Mutations in a minibinder against a Verrucomicrobiota universal stress protein

Target sequence: METKQPLTSSLALNRILVPVDFSGFSSKAVRYAVRFAEQFGATLYLLYVLERSSFITGTDGVVITLPEGQMMNTTKTKLAAFAAEEIKEPVPVHTEVRIGRPYEEVINLAREMQVDLIIIATHGYTGLKHVFLGSTAELVVRHAPCPVLVVREKEHEFIAE

Starting minibinder sequence: MKILDEVEKYLPELDAELGAYLVENDEGNEWVVFEIDPADDFDLSELVRRFMAKYERIMRRYR

Predicted structure:
């Protein structure tokens, strides 16, 4: 006789995924994730998603397609620097850069690494029970293979001159 | 997506909103989704403990 316990496997938090966008939006989510990692001995996975539009730049009507390998290497360096600046605590951190749609790559990595919790920051979010459309956080919640913590971010925190 | 259960979202003792929802998502999975509106003076270590307490309470009821 087999006992099925589909939600009990999450009592321990070993791996936490934090999507980041190099902004103060994601800095708060990272600070929350560090506290969880300290409390539970979890490893943090910081993910940045390069959207296909990031490989296209243009000014004055000139469109330039950037080399994918160089964009990946530059972005990996930037993400590593972001992680080092935001995370001073001695917690295990891995950084990952993917190409694709943000919510899809978040879900893909969460499945691949068997992530126990996704912590995602969002702005303009009015709550799970309110109608909201097209946000990365909403799409992550709708498709997640694990529990999700949604952290609201104030947009004006990025306006520092 | 459907919300199947909800545990209180405002914690007066912490002066913070921490909601916990059992959700059947679009993949047919049932996971706990948490929402938090951070406060500047909120103790993050206490938040983590409250998070786990809500999580375990929902999980016990689900079993």
């Amino acid at each position: 006789m087999e006992t099925k316990q589909p939600l009990t496997s999450s009592l321990a938090l070993n791996r936490i995924l934090v999507p980041v966008d190099f902004s103060g939006f994601s800095s708060k989510a990272v600070r929350y994730a560090v506290r969880f990692a300290e409390q539970f001995g979890a490893t943090l996975y910081l993910l940045y998603v390069l959207e296909r539009s990031s490989f296209i730049t243009g000014t004055d009507g000139v469109v330039i397609t950037l080399p994918e390998g160089q964009m990946m290497n530059t972005t990996k360096t930037k993400l590593a620097a972001f992680a080092a600046e935001e995370i001073k605590e001695p917690v295990p951190v891995h950084t990952e850069v993917r190409i694709g749609r943000p919510y899809e790559e978040v879900i893909n990595l969460a499945r691949e690494m068997q992530v126990d919790l996704i912590i995602i920051a969002t702005h303009g979010y009015t709550g799970l029970k309110h109608v909201f459309l097209g946000s990365t956080a909403e799409l992550v919640v709708r498709h997640a293979p694990c529990p999700v913590l949604v952290v609201r971010e104030k947009e004006h925190e990025f306006i520092a001159e | 997506m459907k919300i199947l259960d909800e545990v209180e979202k405002y914690l007066p003792e912490l002066d913070a909103e921490l909601g916990a929802y059992l959700v059947e998502n679009d993949e047919g999975n049932e996971w706990v989704v948490f929402e938090i509106d951070p406060a500047d003076d909120f103790d993050l270590s206490e938040l983590v403990r409250r998070f786990m307490a809500k999580y375990e309470r929902i999980m016990r009821r689900y079993r």

The site on this universal stress protein combined the V148 to R152 strand, a helical face bearing Y32, R35, F36 and F40, and flanking residues such as L11, L128, K129 and R142. The binder's third strand paired with the target strand, and its helix lay across the aromatic face. All structures and binding effects described here were computed rather than measured. Mutated positions are the binder's, and each variant was compared with the incumbent, the best design up to that point.

Variant 1 changed E to L at position 6 and F to L at position 51. E6, in the first strand, had formed a salt bridge with target K129, and F51, in the helix, had rested against target F36 and L117. The variant was predicted to associate far less readily than the starting design and was discarded. No reliable complex emerged, so the contacts could not show which mutation was responsible.

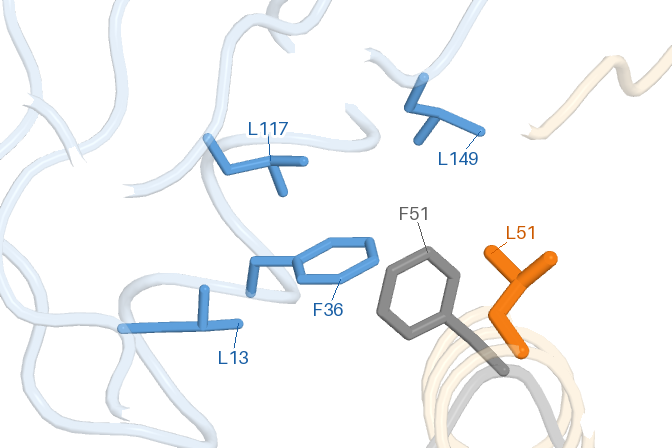
F to L at position 51 near target L13, F36, L117 and L149, with the old side chain gray, the new one orange and target residues blue. The close-ups each come from a single predicted structure, whose polar contacts are dashed; the discussion ignores those that don't recur across predictions.

Variant 2 changed F to M at position 51 and M to Q at position 52, replacing helix residues that had met target F36 and L117, and target F40, respectively. Its predicted affinity came out ahead, and it became the incumbent. M51 kept F36, Q52 grazed target L11, and binder F34 and F42 gained target L11 and Y32, respectively. Flexible methionine may have let the binder settle differently while keeping position 51 hydrophobic.

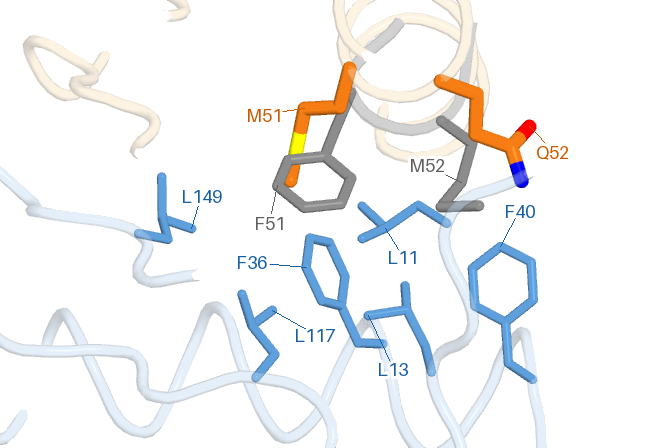
F to M at position 51 and M to Q at position 52 near target L11, F36, F40 and L117.

Variant 3 changed D to Y at position 15 and E to Q at position 35. D15, in the second strand, had no stable partner, whereas E35, in the third, had hydrogen-bonded to target Y125 and the L128 backbone. The pair was a predicted loss for binding and was dropped. Y15 found no partner, and Q35 kept the L128 bond but left Y125. A neutral amide may have suited this spot, near positive target R152, less well than a carboxylate.

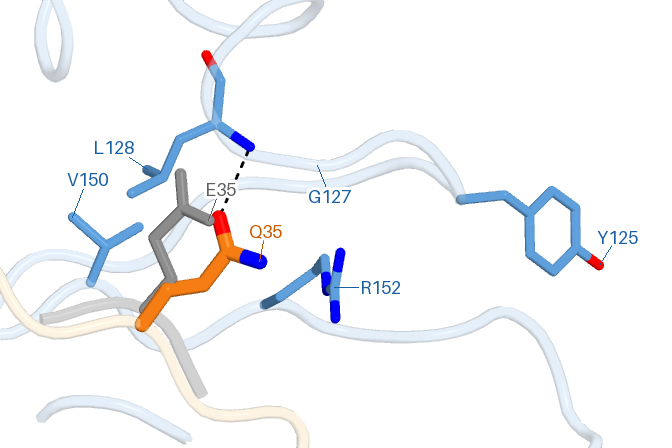
E to Q at position 35 near target Y125, G127, L128 and R152.

Variant 4 changed E to D at position 6 and D to K at position 26, replacing the salt-bridge partners of target K129 and R142, respectively. It was predicted to associate less readily than the incumbent and was not kept. The shorter D6 no longer reached K129. K26, in a loop, retained its backbone bond to R142 but placed a positive charge beside it, a plausible source of repulsion.

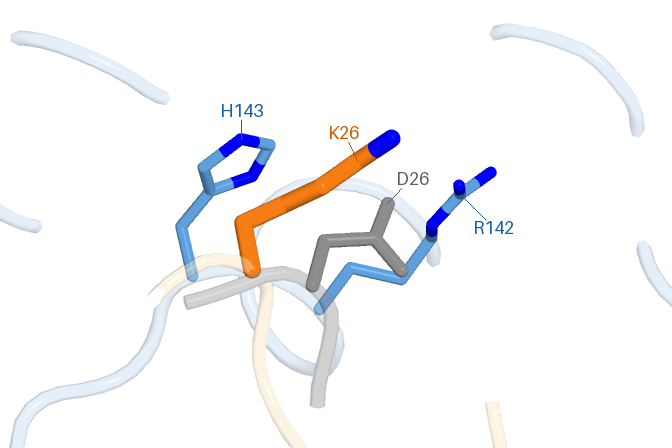
D to K at position 26 near target R142 and H143.

Variant 5 changed W to N at position 31 and L to A at position 44. W31, in the third strand, had covered target P145 to P147 and bonded to the A144 backbone, while helix residue L44 had met target R35 and F36. Computed affinity came out ahead, and both mutations were carried forward. N31 hydrogen-bonded to the backbones of both A144 and C146, and A44 kept the leucine's partners. A small amide may have matched this exposed backbone better than a bulky ring.

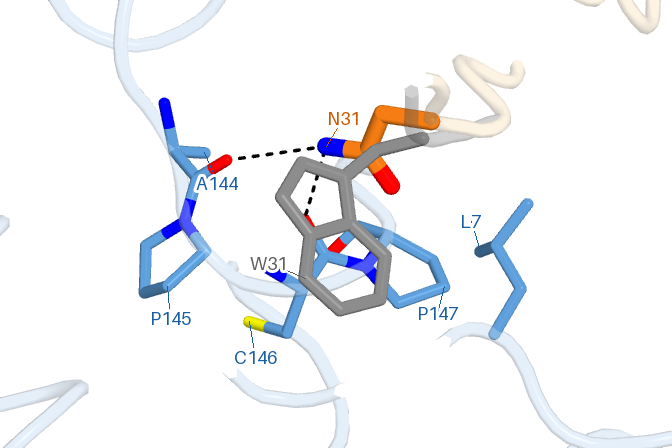
W to N at position 31 near target A144, P145, C146 and P147.

Variant 6 changed N to R at position 29 and E to D at position 56. N29, in the third strand, had hydrogen-bonded to target K4, and helix residue E56 had only brushed target S9. The pair was predicted to be binding-neutral, and the incumbent stayed. R29 left K4 and approached the like-charged target R111, while D56 remained marginal. The K4 bond therefore seemed dispensable.

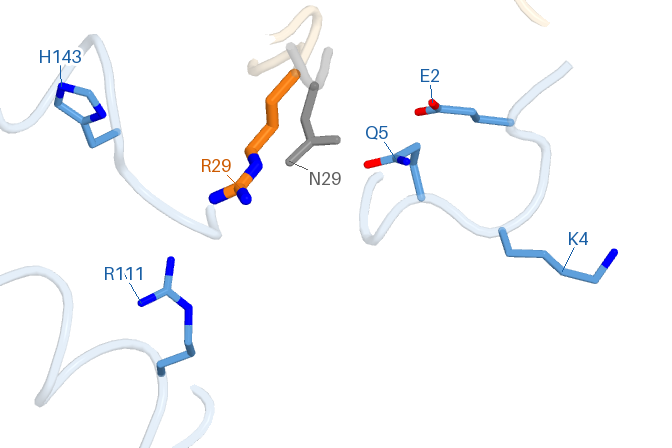
N to R at position 29 near target K4 and R111.

Variant 7 changed D to A at position 26 and F to W at position 42, both in loops. D26 had held target R142 by a salt bridge and a backbone bond, and F42 had lain against target Y32 and R35. The variant was predicted to associate about as readily as the incumbent and was not adopted. A26 kept only the backbone bond, while W42 extended to target F36 and bonded through its backbone to R35. Either the salt bridge mattered little or the larger ring offset its loss.

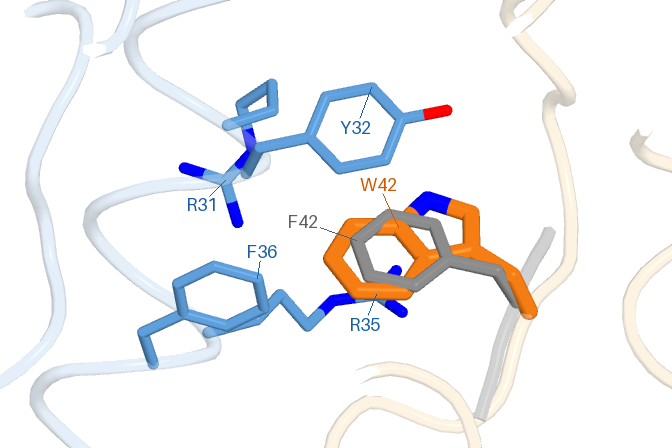
F to W at position 42 near target Y32, R35 and F36.

Variant 8 changed A to M at position 16, P to A at position 38 and D to E at position 41. Only P38, in the loop after the third strand, had engaged the target, at K28, V151 and K154. Predicted affinity came out ahead, making this the incumbent. A38 formed a backbone hydrogen bond with target R152, M16 just reached target Y32, and E41 had no partner. Alanine has the backbone NH that proline lacks and may have extended the strand pairing, although its effect was not isolated.

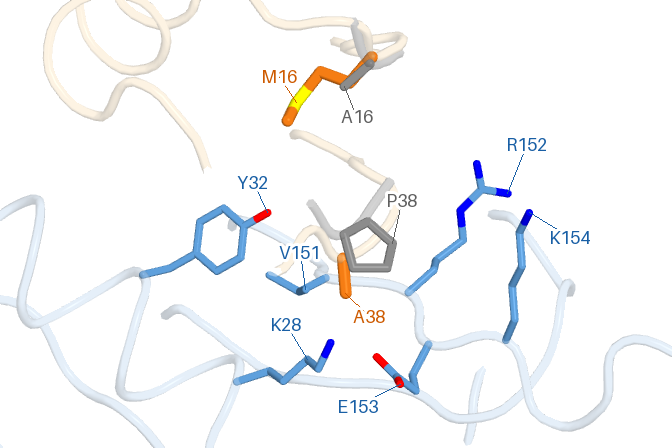
P to A at position 38 and A to M at position 16 near target K28, Y32, V151 and R152.

Variant 9 changed I to V at position 36, D to Y at position 37 and A to Y at position 39. I36 had paired with the target strand and touched Y32, L149 and V151, D37 had formed a salt bridge with target R152, and the A39 backbone had bonded to target Y32. The set was a large predicted loss for binding and was rejected. No dependable binding geometry was found. Losing the acid or crowding the strand's end with tyrosines were possible causes.

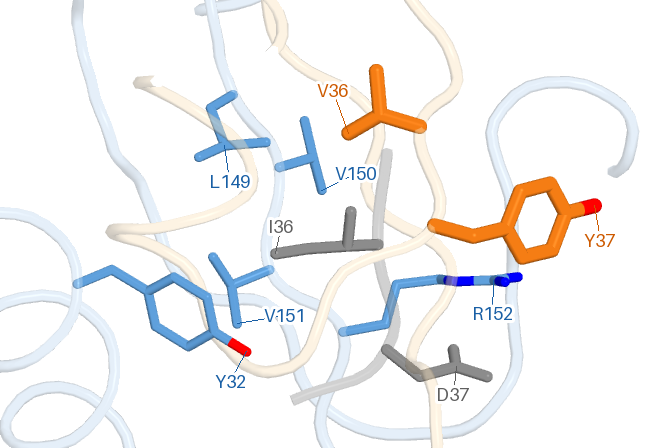
I to V at position 36 and D to Y at position 37, superimposed on the incumbent's pose, near target Y32, L149, V151 and R152.

Variant 10 changed M to E at position 51 and M to R at position 59, both in the helix. M51 had sat among target L11, F36 and L149, while M59 had skimmed target T8. The variant was predicted to associate far less readily and was discarded. Neither new residue held a contact, and binder F34 and L47 lost target L11 and Y32, respectively. The cost of burying a carboxylate in a hydrophobic patch was the likeliest explanation.

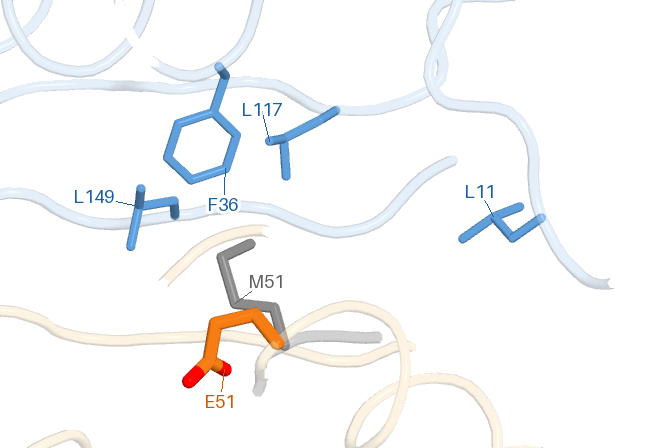
M to E at position 51 near target L11, F36, L117 and L149.

Variant 11 changed E to S at position 6, V to I at position 23 and I to V at position 36, one in each strand. E6 had formed a salt bridge with target K129, V23 had grazed target L128, and I36 had touched target Y32, L149 and V151. Modelled affinity came out ahead, and the variant took over as incumbent. V36 left Y32 but kept its other partners and strand pairing, and binder E35 gained target V150. S6 and I23 touched the target only lightly. These contacts did not clearly explain the gain, but they suggested that neither valine at 36 nor losing the salt bridge at 6 was enough to explain earlier losses.

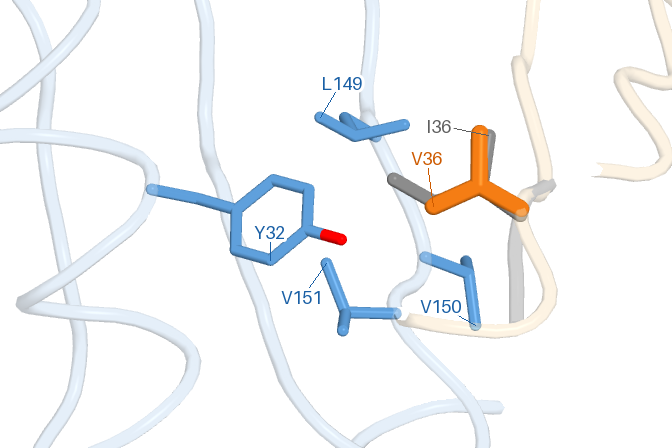
I to V at position 36 near target Y32, L149, V150 and V151.

Variant 12 changed A to V at position 39, S to E at position 45 and E to D at position 56. The A39 backbone had bonded to target Y32, and helix residues S45 and E56 had brushed target Q39 and S9, respectively. The set was computed to be binding-neutral and was not retained. V39 preserved the bond, E45 leaned more fully on Q39, and D56 stayed peripheral, suggesting that these edge side chains contributed little.

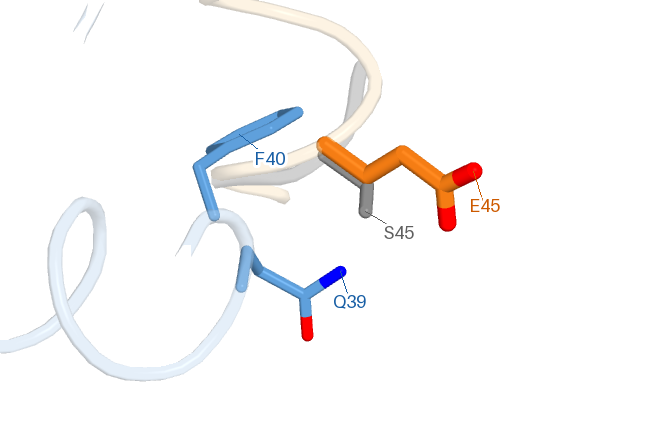
S to E at position 45 near target Q39 and F40.

Variant 13 changed N to K at position 29, F to S at position 42 and M to Q at position 59. The old residues had contacted target K4, target Y32 and R35, and target L7, respectively. The variant was predicted to associate less readily and was dropped. K29 and S42 had no lasting partners, Q59 merely grazed target T8, and binder A39 lost its bond to Y32. Since losing K4 had been tolerated before, the missing ring at 42 was a plausible cause.

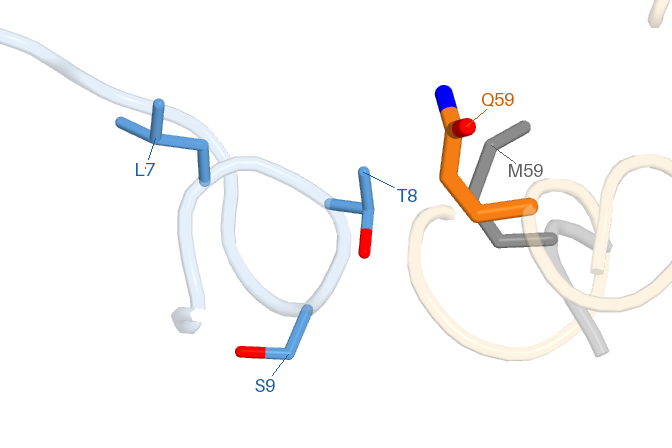
M to Q at position 59 near target L7, T8 and S9.

Variant 14 changed F to W at position 34, A to M at position 39 and V to S at position 48. Strand residue F34 had met target L11 and L149, the A39 backbone had bonded to target Y32, and helix residue V48 had met target L13, F36 and F40. Predicted affinity came out even, leaving the incumbent in place. W34 shifted to target P147 with strand pairing intact, M39 kept the backbone bond, and S48 hydrogen-bonded to target Q39. New contacts may have balanced the lost hydrophobic ones.

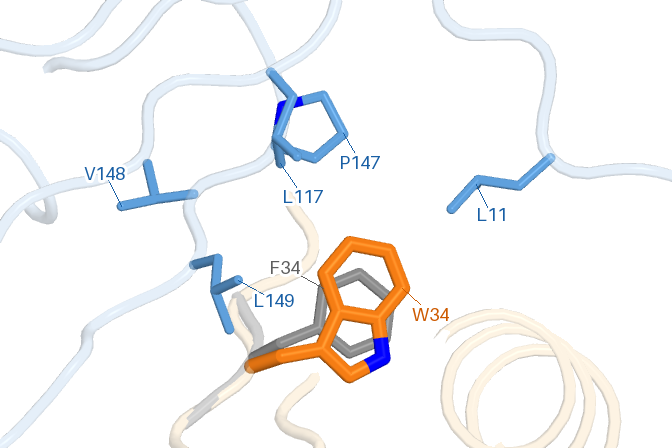
F to W at position 34 near target L11, P147, V148 and L149.

Variant 15 changed M to L at position 16 and Y to W at position 21, both in the second strand. M16 had reached target Y32, and Y21 had lain against target L128 and K129. The pair was a predicted loss for binding and was not kept. L16 made no stable contact, and W21 retained only L128. Branched leucine probably lacked methionine's reach, and the larger ring may have fitted poorly beside K129.

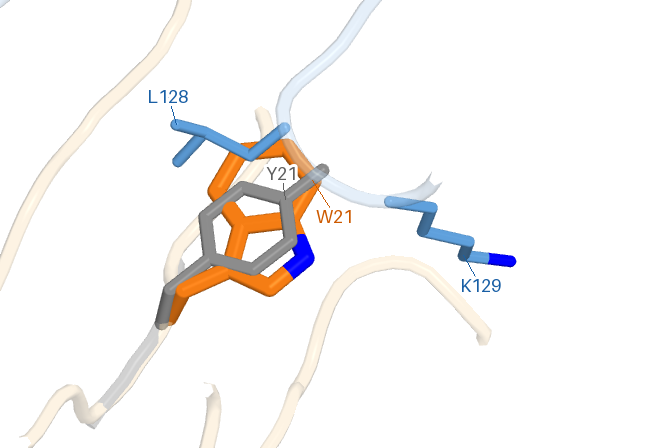
Y to W at position 21 near target L128 and K129.

Variant 16 changed A to I at position 44, Q to I at position 52 and M to L at position 59. These helix residues had touched target R35 and F36, target L11, and target L7, respectively. The variant was predicted to associate about as readily, so the incumbent remained. I44 added target Q39 and I52 added L7, but L59 disengaged, and binder F34 and M51 lost L11. The extra bulk appeared to redistribute the packing without improving it.

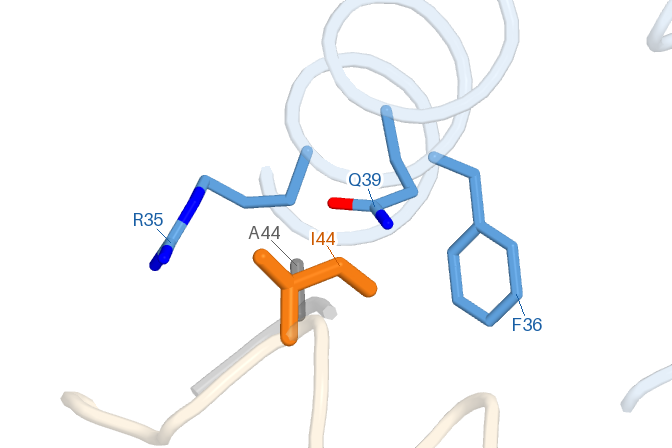
A to I at position 44 near target R35, F36 and Q39.

Variant 17 changed D to G at position 26, A to P at position 38 and F to A at position 42, all in loops. D26 had held target R142, A38 had touched target K28 and Y32 and bonded to the R152 backbone, and F42 had covered target Y32 and R35. Predicted affinity came out far behind, and the variant was rejected. G26 disengaged, P38 touched R152 without the backbone bond, A42 scarcely reached Y32, and binder D40 lost its salt bridge with K28. Several anchors probably weakened together.

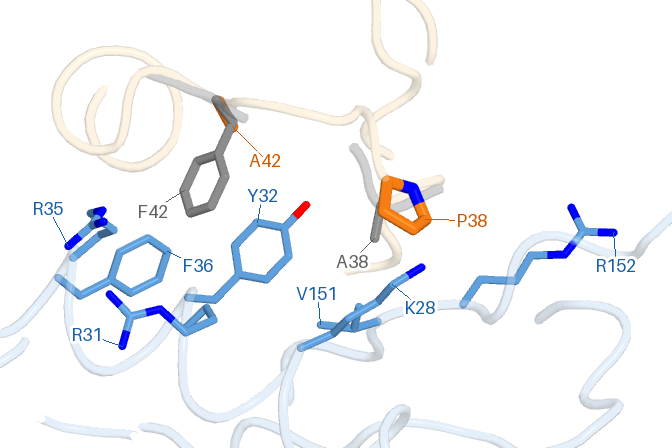
A to P at position 38 and F to A at position 42 near target K28, Y32, R35 and R152.

The best design overall was variant 11, predicted to bind far better than the start, with a confidently modelled interface. It accumulated the mutations of variants 2, 5, 8 and 11.

Final sequence: MKILDSVEKYLPELDMELGAYLIENDEGNENVVFEVDAADEFDASELVRRMQAKYERIMRRYR

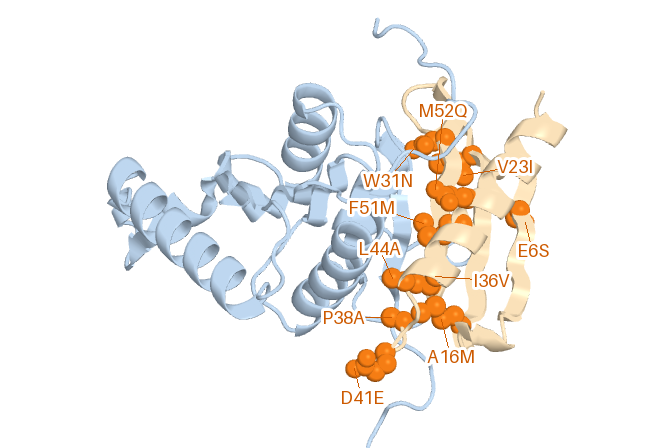
The whole final complex, with the target pale blue, the binder pale orange and side chains that differ from the start as orange spheres.

Because mutations were always combined, preferences at single positions remained inferences. The predictions favored a binder strand, positions 32 to 36, paired with target V148 to R152 and extended by a non-proline residue at 38, with a small amide at 31 facing the target backbone. They favored methionine at 51 against target L11, F36 and L149, an aromatic ring at 42 over target Y32 and R35, methionine at 16 reaching Y32, and tyrosine at 21 beside target L128 and K129. Acids at 26, 35 and 37 complemented target R142, R152 and K154, although alanine at 26 was tolerated alongside tryptophan at 42. Positions 44, 45 and 56 were permissive. The changes to avoid, judging from the variants predicted to bind less well, were charge at 51, lysine or glycine at 26, small residues at 42, proline at 38 and paired tyrosines at 37 and 39.